# Shaping a minibinder against a pyridoxamine 5'-phosphate oxidase family protein

The binder covers a surface of strands, loops and short helical stretches, where aromatic side chains lie among arginines and lysines. The target is a pyridoxamine 5'-phosphate oxidase family protein from Eubacteriales, and the 67-residue minibinder meets it with its first two helices and the loop between them. All structures and binding outcomes here are computed, and none is measured.

Target sequence: MIEIDYDNTKIEFIQYLNNQNNIVLSTCSNNKVTSRTMCFVSDGFVLYLLTGKRSNKCKQIEKNENVSLCVENMQIEGKAKIIGSPMEDKNIEVSKIFRNKHKGYFERFAHFKVATFIEVKCDYLKQWKIANDKDYFYCIDVGKERATKHT

Starting binder: MRKLSKKAQEILEEILSLDNLDPDDLAEFLEDSDDPDLKYAASLIKENGNSTAYAIVRAILAASRSQ

A model of the two together, with the target as the first chain:
């Protein structure tokens, strides 16, 4: 394990997330895990997803904020929160980012009474790569502002 | 299966062209719609479980086209 520059690693991870359109969200309650692919946007290490507030994933998050996400070789652990309708004034900036990236999805569904954003604050992110027949993991601990490389 | 209006068919076709809509969300959004044909689709999904949402939407569209 080698400590590496946090700011550079953060920039790379954020750029990677900004280039992704979809992510697998895993939620858990009562010892039952469920997963689904969803459209998302990122703002730094905060992710936003649009869903129906009565869905199973929202019911699970209300009972257990801890979530896992996966996109290609990146794994994320974080805490999810139901933050309300895209139409609310407090969510105007999130809606702007989301509409810009997912216009069709947003315009079709954002105005429904049941529509809500899920906010995920990332705690830990890791991305593995293979180089010269070896596995490397790049890890970020968001709370500690620490980046590491693992072999 | 009841034939849907042209408007409802176009909406469902648009929804099928969108990426990565969770069946739970599809079911909930159709139920929350003001369109009676979309609510009808939601009622069929509810009878069969949300995992069937896409299969039911495709079946309704196919039935509407053949009428």
């Amino acid at each position: 394990m080698i400590e590496i520059d946090y700011d550079n690693t953060k920039i790379e991870f954020i750029q990677y997330l900004n280039n992704q359109n979809n992510i697998v969200l895993s939620t858990c309650s009562n010892n039952k895990v469920t997963s689904r692919t969803m459209c998302f946007v990122s703002d730094g290490f905060v992710l936003y997803l649009l869903t129906g507030k009565r869905s199973n994933k929202c019911k699970q998050i209300e009972k257990n904020e801890n979530v896992s996400l996966c996109v290609e070789n990146m794994q994320i652990e974080g805490k999810a929160k139901i933050i309300g309708s895209p139409m609310e004034d407090k969510n105007i900036e999130v809606s702007k980012i989301f509409r810009n990236k997912h216009k069709g999805y947003f315009e079709r569904f954002a105005h429904f009474k049941v529509a809500t954003f899920i906010e995920v604050k990332c705690d830990y992110l890791k991305q593995w790569k293979i180089a010269n027949d070896k596995d490397y993991f790049y890890c970020i601990d968001v709370g500690k502002e620490r980046a590491t490389k693992h072999t | 299966m009841r034939k849907l209006s042209k408007k409802a068919q176009e909406i469902l076709e648009e929804i099928l062209s969108l990426d990565n809509l969770d069946p739970d969300d599809l079911a909930e959004f159709l139920e929350d719609s003001d369109d009676p044909d979309l609510k009808y689709a939601a009622s069929l999904i509810k009878e069969n479980g949300n995992s069937t949402a896409y299969a039911i939407v495709r079946a309704i569209l196919a039935a509407s086209r053949s009428q």

Substitutions are always in the binder, and their contact partners belong to the target. Each variant is made from, and compared with, the running best, initially the starting binder.

## Asp25 to Tyr, Glu28 to Gln

This pair in helix 2 underperforms badly in silico. Asp25 had hydrogen-bonded to the target's Thr51 and Gly52 backbone and paired with Lys57, while Glu28 paired with Arg54. With both charges gone, the variant cannot be placed reliably, so its contacts are unknown.

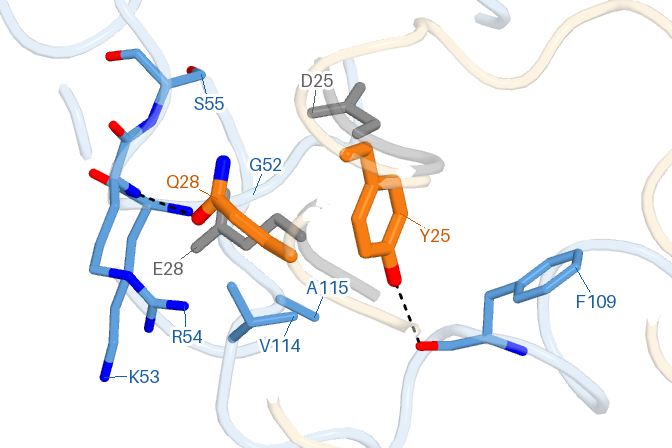
Asp25 to Tyr and Glu28 to Gln near target Gly52, Arg54 and Ser55, with old side chains gray, new ones orange and target residues blue. Only one of the repeated predictions is pictured each time, with dashes for its possible hydrogen bonds; only those that persist from model to model count as bonds in the text.

## Asn20 to His, Asp25 to Leu, Phe29 to Leu

The modelled interface deteriorates sharply. In the loop, His20 gives up the hydrogen bond to the target's Asn22. Leu25 trades polar bonds for hydrophobic contact, and Leu29, in helix 2, no longer reaches Thr51, Gly52 or Ala115. New salt bridges elsewhere do not compensate.

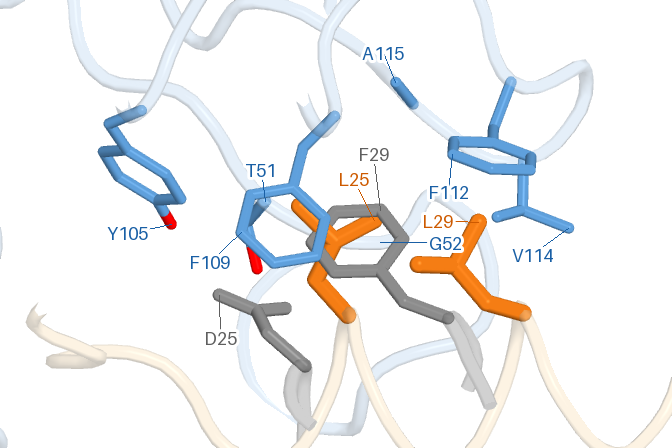
Asp25 to Leu and Phe29 to Leu near target Thr51, Phe109 and Phe112.

## Ile15 to Val, Glu28 to Gln

Here the variant underperforms in silico. Val15, in helix 1, keeps the target's Phe109 but loses Arg108. Gln28 preserves the backbone hydrogen bonds to Arg54 and Ser55, but a neutral amide cannot form the salt bridge.

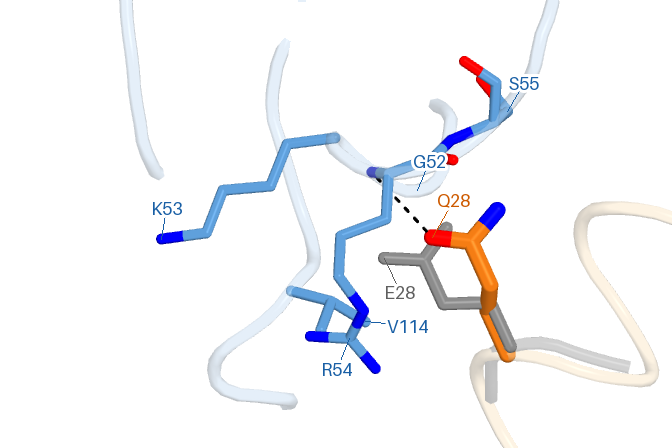
Glu28 to Gln beside target Arg54, Ser55 and Val114.

## Ile11 to Met, Glu14 to Lys, Asp22 to Asn

Together these underperform by a wide margin in silico. Met11 and Lys14, in helix 1, only graze the target's Arg108, formerly Glu14's salt-bridge partner. The binder's loop Asn22 loses the bridges to Arg36 and Lys57. Removing acids opposite a basic surface is a likely cause.

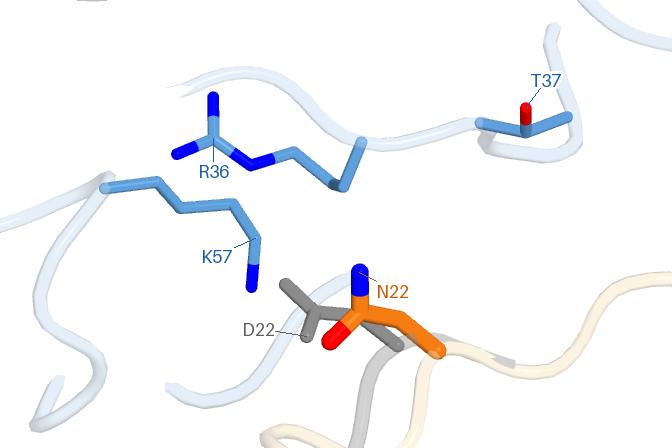
Asp22 to Asn beside target Arg36 and Lys57.

## Glu14 to Asp, Ile15 to Val

Shortening both side chains makes the modelled interface deteriorate. Asp14 still pairs with the target's Arg108, whereas Val15 loses Arg108 and hardly reaches Phe109, which suggests valine is too small here.

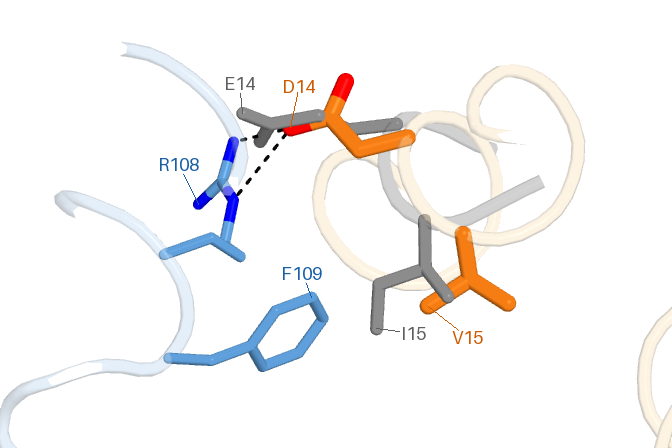
Glu14 to Asp and Ile15 to Val facing target Arg108 and Phe109.

## Asn20 to Thr, Glu28 to Lys

In silico, this variant underperforms heavily. Thr20 retains Thr37 but loses the target's Asn22 and Met38. Lys28 gives up the salt bridge and backbone hydrogen bonds, and sets a positive charge against Arg54, probably an unfavorable pairing.

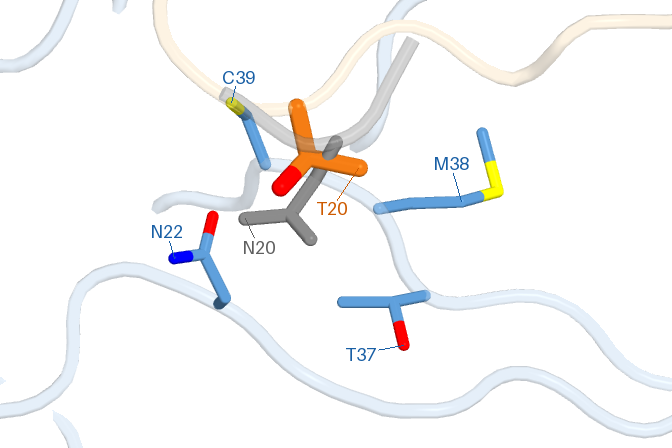
Asn20 to Thr near target Asn22, Thr37 and Met38.

## Leu18 to Gln, Asp25 to Pro

A steep deterioration of the modelled interface follows. In the loop, Gln18 exchanges contact with the target's Tyr105 and Phe109 for a hydrogen bond to the Gly104 backbone. Pro25 cannot reproduce the aspartate's polar bonds and may also disturb helix 2.

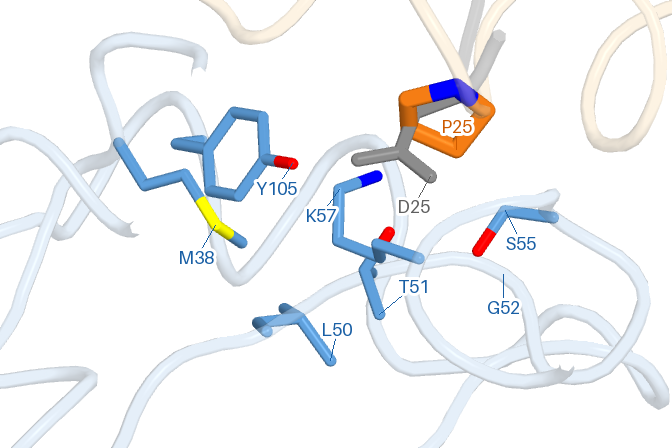
Asp25 to Pro near target Thr51, Gly52 and Lys57.

## Asn20 to Tyr, Leu21 to Val, Asp32 to Ser

This combination outperforms the start in silico and becomes the running best. Tyr20 touches only the target's Thr37, the neighboring Val21 keeps Tyr105 and Phe109, and Ser32, in helix 2, keeps Val114 but drops the backbone hydrogen bonds. The binder's Leu26 newly reaches Phe109, while its Asp22 loses the Arg36 salt bridge. With so much lost, the contacts do not readily explain the gain.

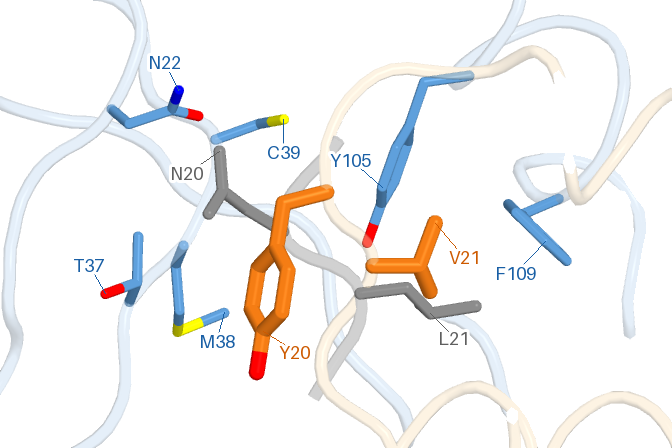
Asn20 to Tyr and Leu21 to Val near target Thr37, Tyr105 and Phe109.

## Asp19 to Asn, Phe29 to Met

The variant underperforms the new running best in silico. Asn19, at a loop position that had no stable partner, just brushes the target's Cys39 and Tyr105. Met29 loses Gly52, Val114 and Ala115, suggesting that a flexible chain fills this hydrophobic site less well than a ring.

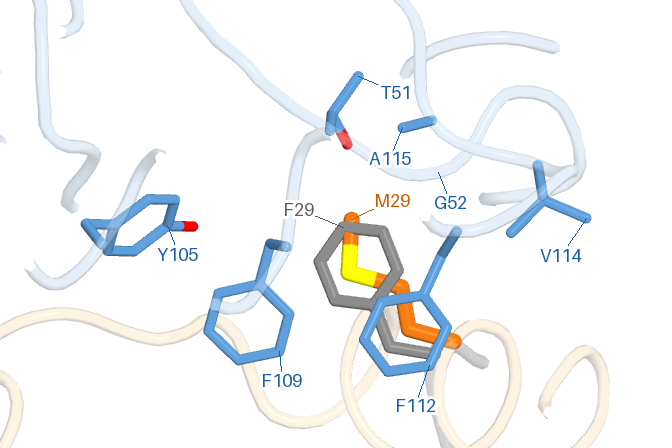
Phe29 to Met among target Thr51, Phe109, Phe112 and Val114.

## Asp22 to Glu, Asp24 to Glu

The modelled interface improves, and both substitutions are carried forward. Glu22 keeps the target's Arg36 and the Lys57 salt bridge. Glu24, early in helix 2, touches Ser55 and hydrogen-bonds to the Asn56 backbone, where Asp24 had no lasting contact in the running best. The added reach may explain the gain, although the binder's Leu18 slips off Tyr105 and Phe109.

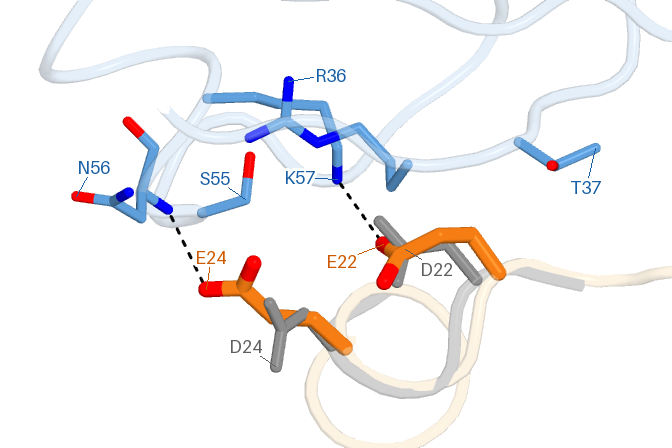
Asp22 to Glu and Asp24 to Glu near target Arg36, Asn56 and Lys57.

## Tyr20 to Phe, Glu24 to Trp, Ser32 to Ile

These more hydrophobic residues underperform in silico. Phe20 stays against the target's Thr37, and Ile32 shifts from Val114 to Phe112. Trp24 lies along Arg54 and Ser55 without the Asn56 hydrogen bond, and the binder's Glu28 loses backbone bonds nearby, so bulk may disrupt this polar edge.

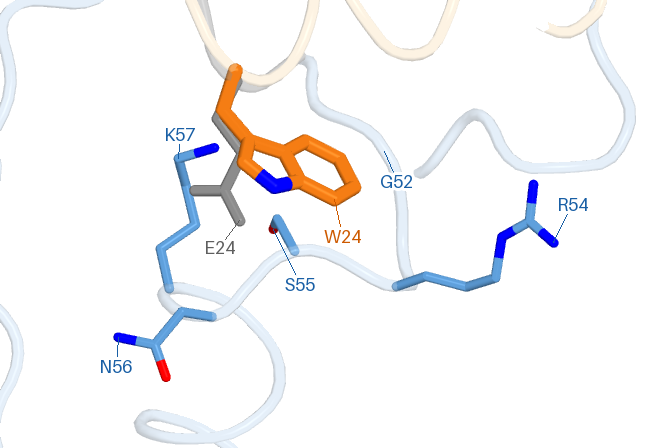
Glu24 to Trp beside target Arg54, Ser55 and Asn56.

## Ile15 to Gln, Leu26 to Val

With this pair the modelled interface deteriorates greatly. Gln15 still meets the target's Phe109, but brings a polar group to the ring, while Val26, in helix 2, loses touch with it. Both changes plausibly thin its hydrophobic cover.

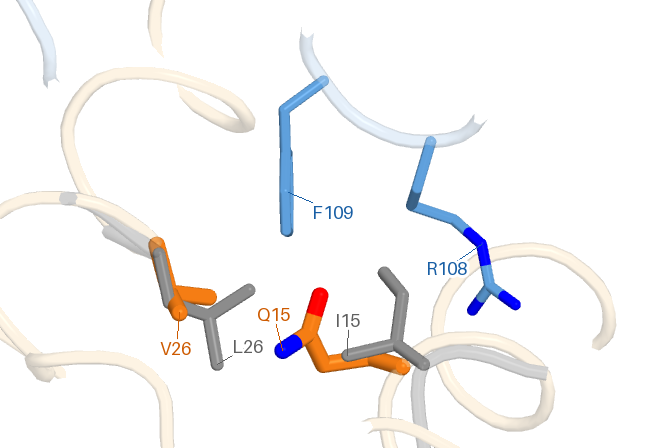
Ile15 to Gln and Leu26 to Val near target Arg108 and Phe109.

## Glu22 to Met, Phe29 to Glu

The result is severe underperformance in silico. No dependable binding arrangement emerges, so the explanation is inferred: Met22 cannot pair with the target's Lys57, and Glu29 would put a charge into the hydrophobic site around Phe109 and Phe112.

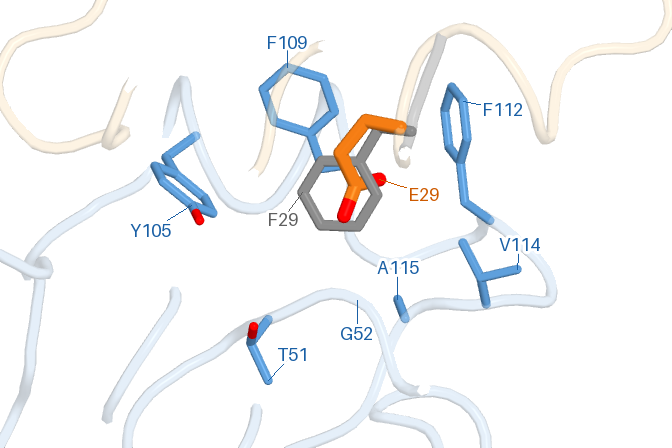
Phe29 to Glu, laid onto the earlier design's pose, near target Phe109, Phe112 and Val114.

## Glu28 to Val, Phe29 to Ile

Two branched side chains leave the modelled interface much deteriorated. Val28 abandons the target's Lys53–Ser55 backbone for Phe109, and Ile29 touches only Tyr105 and Phe109. The binder's Ile15 and Val21 lose Phe109, suggesting that the whole binder shifts.

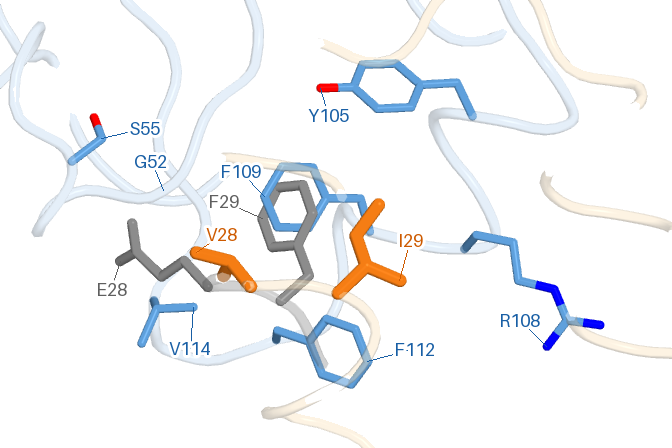
Glu28 to Val and Phe29 to Ile near target Ser55, Tyr105 and Phe109.

## Val21 to Ile, Ser32 to Asp

This variant underperforms in silico. Ile21 keeps the target's Tyr105 and Phe109, and Asp32 restores the hydrogen bonds to the Lys113 and Val114 backbone. The richer contacts leave the decline unexplained.

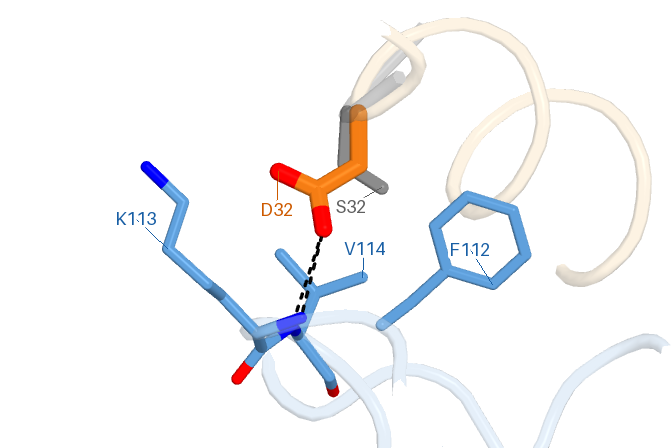
Ser32 to Asp beside target Phe112, Lys113 and Val114.

## Leu18 to Ser, Glu28 to Phe, Phe29 to Asn

The modelled interface deteriorates. Ser18 and Asn29 hydrogen-bond to the target's Arg108, but Asn29 vacates most of the hydrophobic site. Phe28 reaches Phe109 and Val114, perhaps partly standing in for the lost ring, at the cost of the glutamate's backbone bonds.

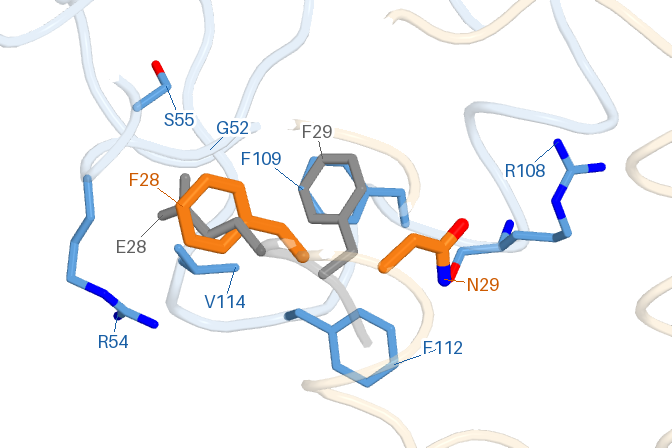
Glu28 to Phe and Phe29 to Asn near target Arg54, Arg108 and Phe109.

## Glu22 to Asp, Phe29 to Ser

In silico, these substitutions underperform markedly. Asp22 keeps the same target partners, Arg36 and Lys57, whereas Ser29 retains only Phe109, and helix 1 loses contacts too. The missing ring is the likelier cause.

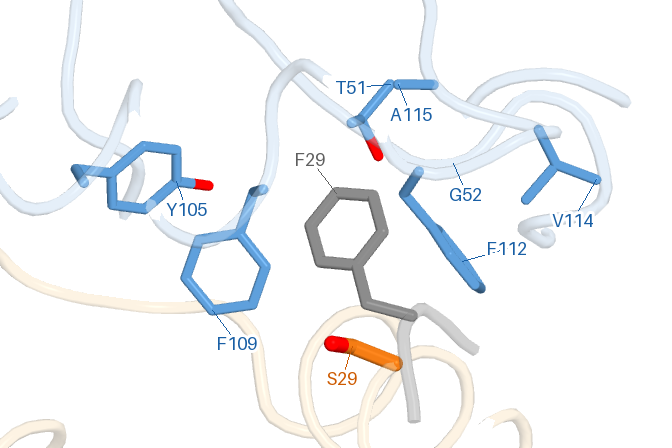
Phe29 to Ser among target Thr51, Phe109, Phe112 and Val114.

## Glu14 to Asp, Leu18 to Met

The modelled interface improves, giving a new running best. Asp14 keeps its salt bridge and now also rests against the target's Arg108. Met18 adds Tyr105 and Phe109 to the leucine's Gly104 and Arg108, and the binder's Phe29 gains Tyr105. Methionine's reach probably helps, though neither substitution was tried alone.

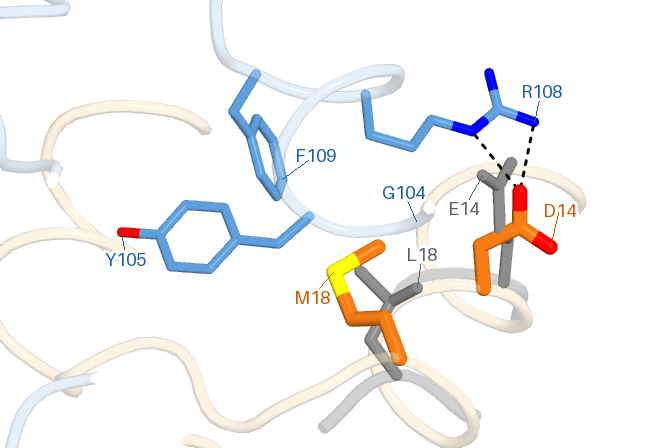
Glu14 to Asp and Leu18 to Met near target Tyr105, Arg108 and Phe109.

## The overall best design

That last variant is the overall best and far outperforms the start in silico, with a confidently predicted interface. It carries Asp14, Met18, Tyr20, Val21, Glu22, Glu24 and Ser32.

Final binder: MRKLSKKAQEILEDILSMDYVEPEDLAEFLESSDDPDLKYAASLIKENGNSTAYAIVRAILAASRSQ

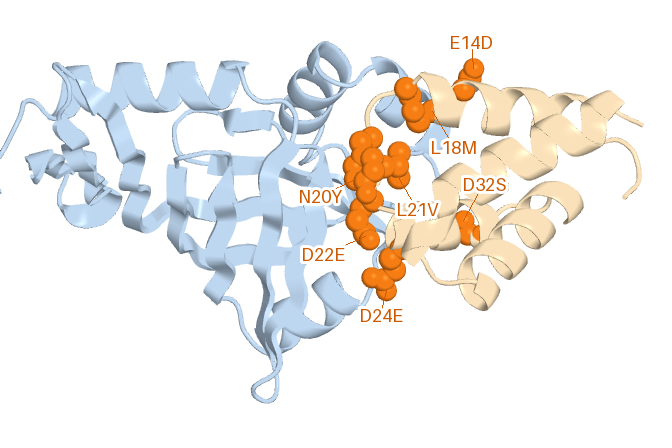
The final complex, with the target pale blue, the binder pale orange and side chains that differ from the start as orange spheres.

## What this target wants from a binder

The predictions favor a hydrophobic center edged with acids. The binder's Phe29 fills the site formed by the target's Thr51, Tyr105, Phe109, Phe112, Val114 and Ala115, while Ile15, Met18, Val21 and Leu26 surround Phe109. Around them, binder acids at 14, 22 and 25 pair with the target's Arg108 and Lys57, and those at 24, 25 and 28 hydrogen-bond to backbone between Gly52 and Asn56. Tyr20 and Ser32 belong to the favored design, though their roles are unclear.

The predictions disfavor replacing Phe29, making position 15 smaller or polar, and neutralizing or reversing those acids. Extra hydrogen bonds alone do not guarantee a better modelled interface. Because every variant combines substitutions, these preferences rest on patterns across the run rather than on isolated effects.